Mutating a minibinder against a bacterial HMA domain-containing protein

The target is a bacterial HMA domain-containing protein: MAEITFLVEGIVCTGCAMDMENIMLEMDGVEEATVNFKDGIFSITYDPGEIEVKNIIKKVKNLGFKTKIFTEQS

The starting binder is: SRKERKEILRRFRERFHAEASKGYEEYGFTMDEEQEAWDLAHEEEKKVKSIEEAERAAREAARNIVRDILLKRAQ

Structure prediction before any mutation:
Amino acid sequence: MAEITFLVEGIVCTGCAMDMENIMLEMDGVEEATVNFKDGIFSITYDPGEIEVKNIIKKVKNLGFKTKIFTEQS
Amino acid sequence: SRKERKEILRRFRERFHAEASKGYEEYGFTMDEEQEAWDLAHEEEKKVKSIEEAERAAREAARNIVRDILLKRAQ
Repeated sequence: MAEITFLVEGIVCTGCAMDMENIMLEMDGVEEATVNFKDGIFSITYDPGEIEVKNIIKKVKNLGFKTKIFTEQS
Repeated sequence: SRKERKEILRRFRERFHAEASKGYEEYGFTMDEEQEAWDLAHEEEKKVKSIEEAERAAREAARNIVRDILLKRAQ
């Protein structure tokens, strides 16, 4: 499993966060999707053998929110 | 299965939000309190083992989580 994290602007409620999470979960190869709408962080766990990360990035950008890829650092 | 797991999550999250938002509106939850509730919902959904239980578990979790946040407010 791999994880990719986005910074997302404009998420202001639980309903929006839930919609984003559910849209990503419908994709084959996506195992988990969680939004922290207070901090604007969207985290997606996926199987890189089933889905390419470029398709995840494209789907997130198509949600209509301003997004940047943010890689977690230790 | 992974498909079953994802259906559990979808049903849980949709029902949780529908039930919890009644409490958010009634008690005037802040963005921090709604985020706290959503974080707790993500933890509770891990306990759900079947699609058949997902919506009932979500309603119960929503009621319990809203109550717990209200009690925290009172302290």

All structures and binding effects here are computed, and none has been tested experimentally.

The first mutant, Lys6→Leu/Glu34→Asp, is predicted to have lower affinity than the starting binder. Lys6, on binder helix 1, hydrogen-bonds to the target backbone at Leu25, Met27 and Val30, which leucine cannot do. On helix 2, the shorter Asp34 still touches target Phe37 but loses the hydrogen bond to Thr14. Either loss could be responsible, and the start remains the working design.

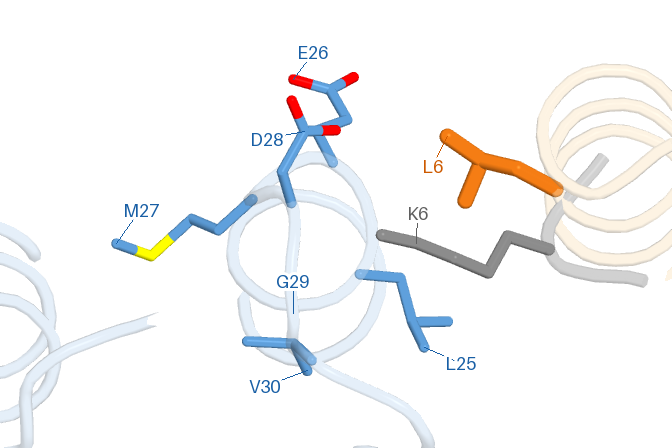
Lys6→Leu beside target Leu25 through Val30, with the old side chain gray, the new one orange and target residues blue. Each close-up shows one of several predicted models, with close polar atoms joined by dashes; a bond that most other predictions lack is treated as absent in the text.

What Arg13→Asp/Glu34→Leu does, basically, is cut predicted binding sharply. Binder Arg13 forms salt bridges with target Glu21 and Glu32 and hydrogen-bonds to the Ala33 backbone. Aspartate would bring a negative charge to those acids, while Leu34 cannot hydrogen-bond to target Thr14. That is only inference, since the mutant has no reliable modeled placement.

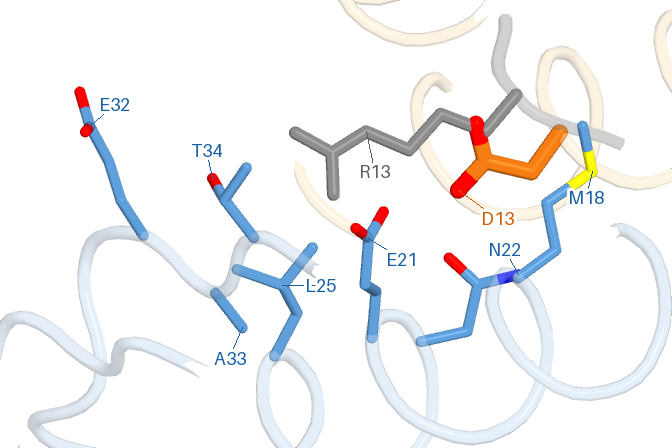
Arg13→Asp with target Glu21, Glu32 and Ala33.

With His42→Arg against the working design, the predicted advantage goes to the working design. His42, on binder helix 2, hydrogen-bonds to target Glu21 and rests against Thr34. Arginine makes a salt bridge with Glu21 and adds a bond to the Val35 backbone, so the contacts don't explain the drop.

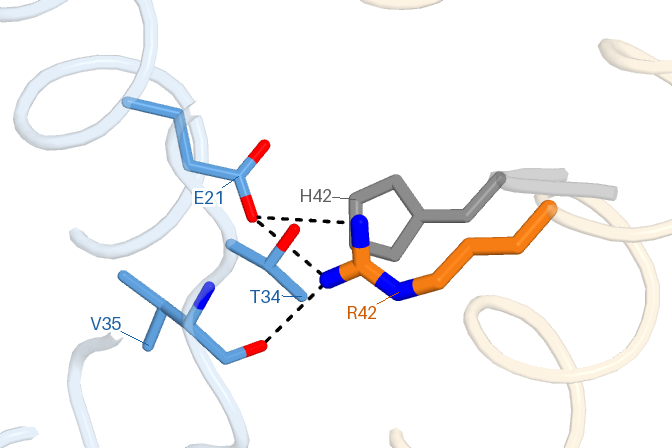
His42→Arg with target Glu21, Thr34 and Val35.

Arg13→Gln/Met31→Leu is predicted to reduce affinity. Neutral Gln13 only grazes the target, giving up arginine's salt bridges and backbone bond. Leu31, on binder helix 2, lies against target Phe37 as methionine did, so position 13 is the likelier cause.

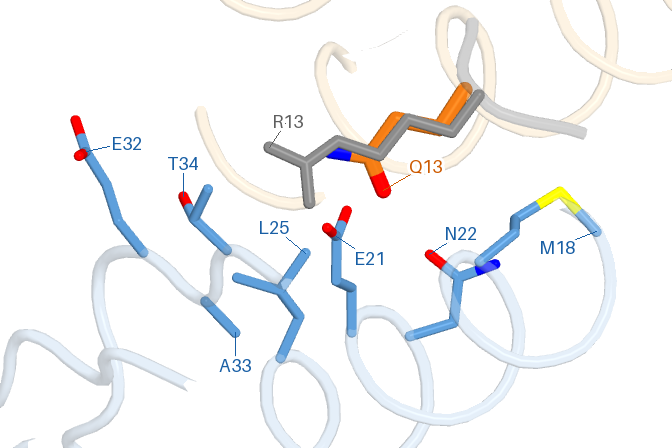
Arg13→Gln with target Met18, Glu21, Asn22, Leu25 and Glu32.

Glu34→Phe/Glu45→Gln basically weakens modeled binding. Gln45 removes a negative charge from binder helix 2 near target Glu32, which ought to ease repulsion. However, Phe34 trades the hydrogen bond to target Thr14 for nonpolar contact, and binder Trp38 loses touch with that threonine. Those losses may outweigh the relief.

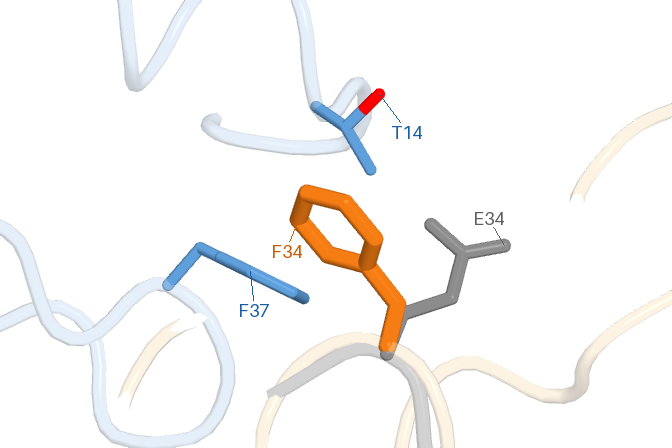
Glu34→Phe with target Thr14 and Phe37.

Leu9→Lys/Tyr24→Phe, both on binder helix 1, beats the working design in predicted binding. Lys9 keeps leucine's contact with target Leu25, while its charged tip adds a salt bridge to Glu32 and a hydrogen bond to the Glu31 backbone. Phe24, lacking the hydroxyl, settles against target Thr14, which tyrosine only brushed. Either could contribute, and both go into the working design.

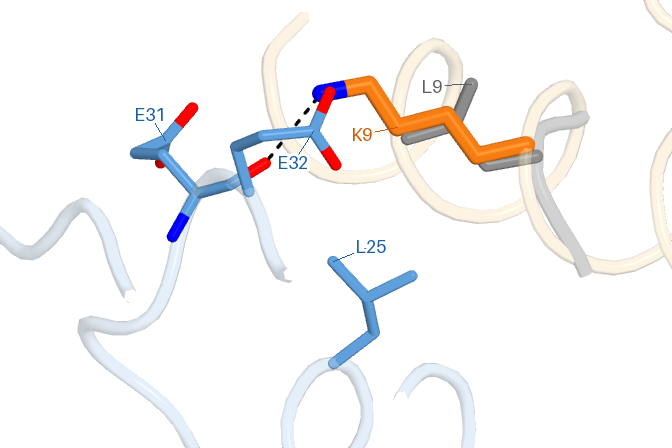
Leu9→Lys with target Leu25, Glu31 and Glu32.

Arg2→Asp/Gln35→Arg is predicted to roughly preserve affinity. Near the binder's N-terminus, Asp2 replaces salt bridges to target Glu31, Asp47 and Glu50 with a like charge beside Glu31. On helix 2, Arg35 still touches target Phe37 but loses glutamine's bonds to the Phe37 and Lys38 backbone. New links may compensate, including binder Arg5 to target Glu31 and binder Asp39 to the Phe37 backbone. Neither mutation is kept.

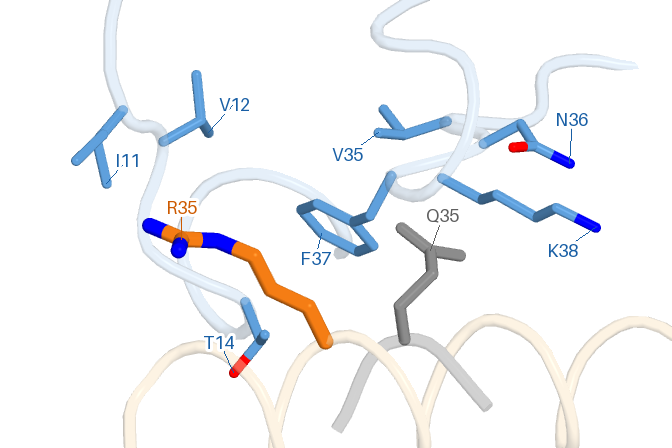
Gln35→Arg with target Ile11, Asn36, Phe37 and Lys38.

Arg2→Leu/His17→Tyr essentially leaves predicted binding as it was. Leu2 touches target Glu31 but cannot form salt bridges. Tyr17, on binder helix 1, covers target Thr14, Gly15 and Met18 as histidine did, without the bond to the Gly15 backbone. The effects could be small or could cancel, and the pair is set aside.

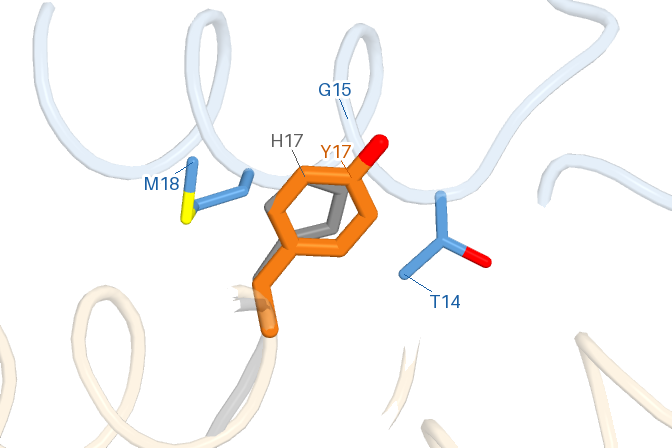
His17→Tyr with target Thr14, Gly15 and Met18.

Phe24→Met against the working design is a predicted tie. Both side chains lean on target Thr14, suggesting that this contact doesn't need an aromatic ring. Phe24 stays.

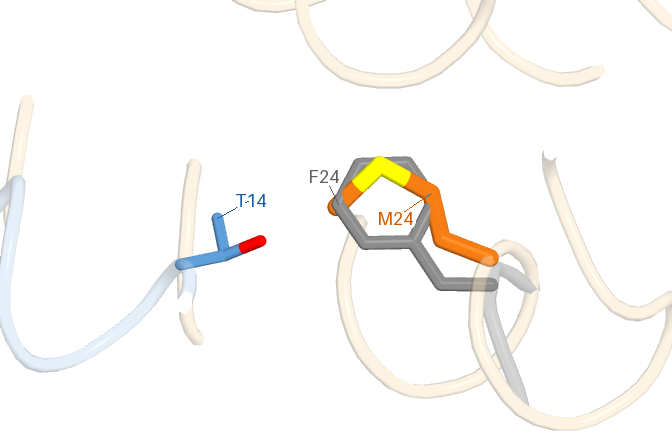
Phe24→Met with target Thr14.

Arg13→Lys is expected to leave affinity about the same. Lysine keeps the salt bridge to target Glu21 but loses the links to Glu32 and Ala33. Given the aspartate and glutamine mutants, a positive charge reaching Glu21 looks like the important feature. Arg13 stays.

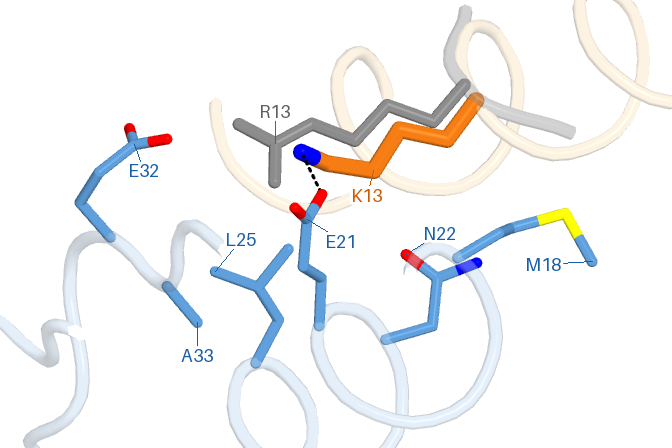
Arg13→Lys with target Glu21, Glu32 and Ala33.

What His17→Tyr/Leu71→Ile does is boost predicted binding. Tyr17 again lies over target Thr14, Gly15 and Met18 without histidine's backbone bond, and position 71, on binder helix 3, makes no lasting target contact before or after. The larger ring may cover this patch better, but the contacts show no clear gain and neither mutation has been tried alone. Both join the working design.

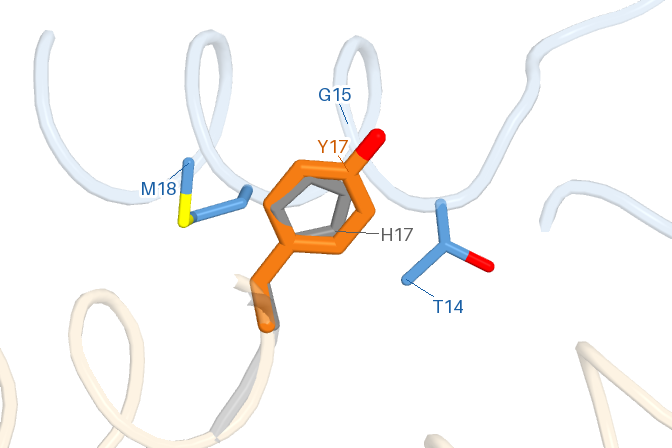
His17→Tyr with target Thr14, Gly15 and Met18.

Between Lys6→Ala/His42→Asn and the working design, the prediction heavily favors the working design. No dependable binding arrangement emerges for the mutant. Alanine cannot make lysine's bonds to the target backbone at Leu25, Met27 and Val30, and asparagine may not reach target Glu21 as histidine does. Weakening both helices' hold together could be too much.

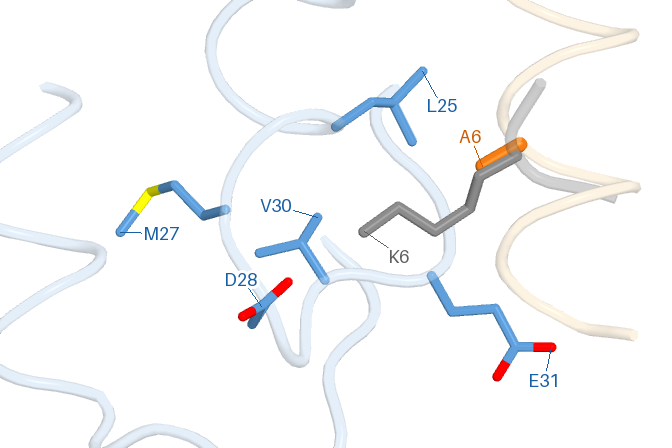
Lys6→Ala with target Leu25, Met27 and Val30.

Arg13→Thr/His42→Lys is predicted to reduce affinity greatly. Short, neutral Thr13 touches only target Met18, abandoning Glu21, Glu32 and Ala33. Lys42 turns histidine's hydrogen bond with target Glu21 into a salt bridge, but so did the unfavorable Arg42. Both mutations may hurt, and a positive charge at 42 seems no substitute for one at 13.

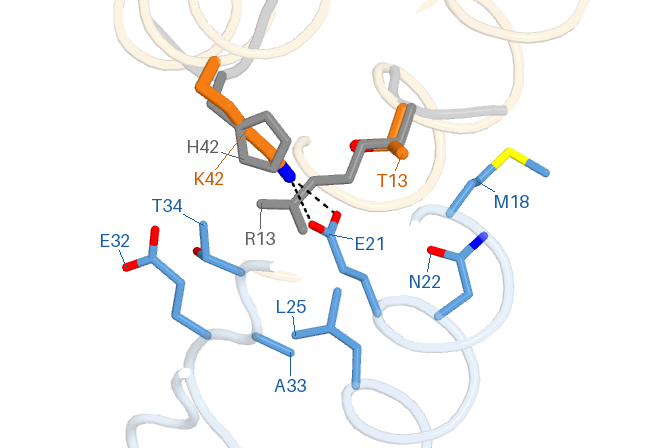
Arg13→Thr/His42→Lys with target Met18, Glu21, Glu32 and Thr34.

Arg10→Phe basically leaves modeled binding unchanged. On binder helix 1, arginine only skims target Asn22, whereas phenylalanine spreads over Asn22, Leu25 and Glu26. Meanwhile binder Lys9 loses its bond to the target's Glu31 backbone, perhaps offsetting the added contact. Arg10 is retained.

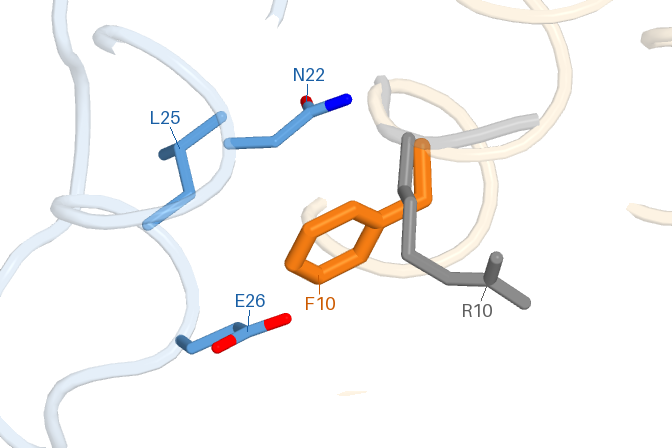
Arg10→Phe with target Asn22, Leu25 and Glu26.

For Glu14→Arg against the working design, the predicted advantage goes to the mutant. Glu14, on binder helix 1, rests on target Met18, while arginine makes only glancing contact with Met18 and Asn22. The benefit is therefore probably indirect: a positive charge suits this acidic target, and nearby, binder Arg10 now hydrogen-bonds to target Asn22 and binder Lys6 presses against target Val30. Arg14 is carried forward.

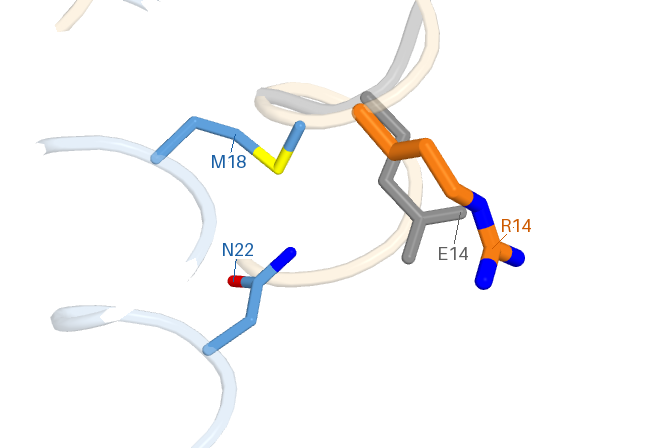
Glu14→Arg with target Met18 and Asn22.

Asp32→Glu is predicted to preserve affinity. The longer side chain, on binder helix 2, still touches target Lys38 but loses aspartate's salt bridge to it, suggesting that this bridge contributes little. Asp32 stays.

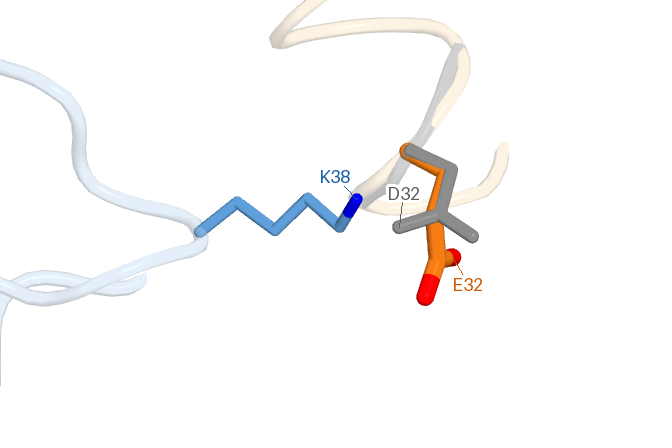
Asp32→Glu with target Lys38.

What Lys9→Leu/Arg56→Thr does is lower predicted binding. Leucine keeps the contact with target Leu25 but gives up the Glu32 salt bridge and the Glu31 backbone bond. Position 56, on binder helix 3, has no persistent target contact either way. This points to Lys9 being useful, though an effect of Thr56 on the binder's fold can't be excluded. Neither mutation is kept.

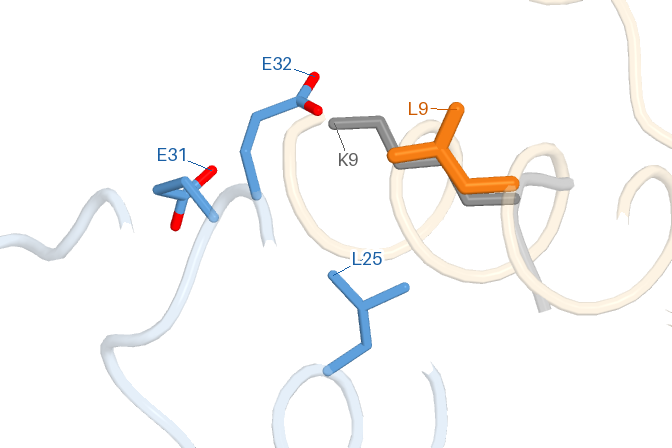
Lys9→Leu with target Leu25, Glu31 and Glu32.

The best design overall carries Leu9→Lys/Glu14→Arg/His17→Tyr/Tyr24→Phe/Leu71→Ile. It has a confidently modeled interface and is predicted to bind far better than the start.

Its sequence is: SRKERKEIKRRFRRRFYAEASKGFEEYGFTMDEEQEAWDLAHEEEKKVKSIEEAERAAREAARNIVRDILIKRAQ

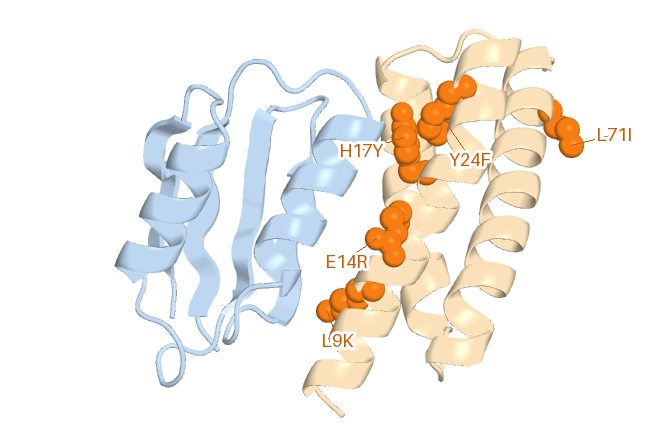
The final complex, with the target pale blue, the binder pale orange and side chains that differ from the start as orange spheres.

The predictions favor long, positive side chains along binder helix 1: Lys6 for the target backbone from Leu25 to Val30, Lys9 for target Leu25 and Glu32, and arginine or lysine at 13 for target Glu21. Arginine is also preferred over glutamate at 14. Further along, the target's Thr14, Gly15 and Met18 accommodate tyrosine at binder position 17, and Thr14 accepts phenylalanine or methionine at 24.

On binder helix 2, the predictions favor Glu34 for hydrogen bonding to target Thr14 and His42 for target Glu21. Binder Trp38 spans target Thr14, Ala17, Met18, Glu21 and Phe37, so it looks central, though it was never mutated. Binder positions 2, 10, 32 and 35 appear more forgiving.

The changes to avoid, going by these models, are neutral or acidic residues at 13, nonpolar ones at 6 or 9, and replacements for Glu34, although that evidence comes from double mutants. Adding positive charge everywhere isn't favored either, since arginine at 42 lowers predicted affinity even while forming a salt bridge.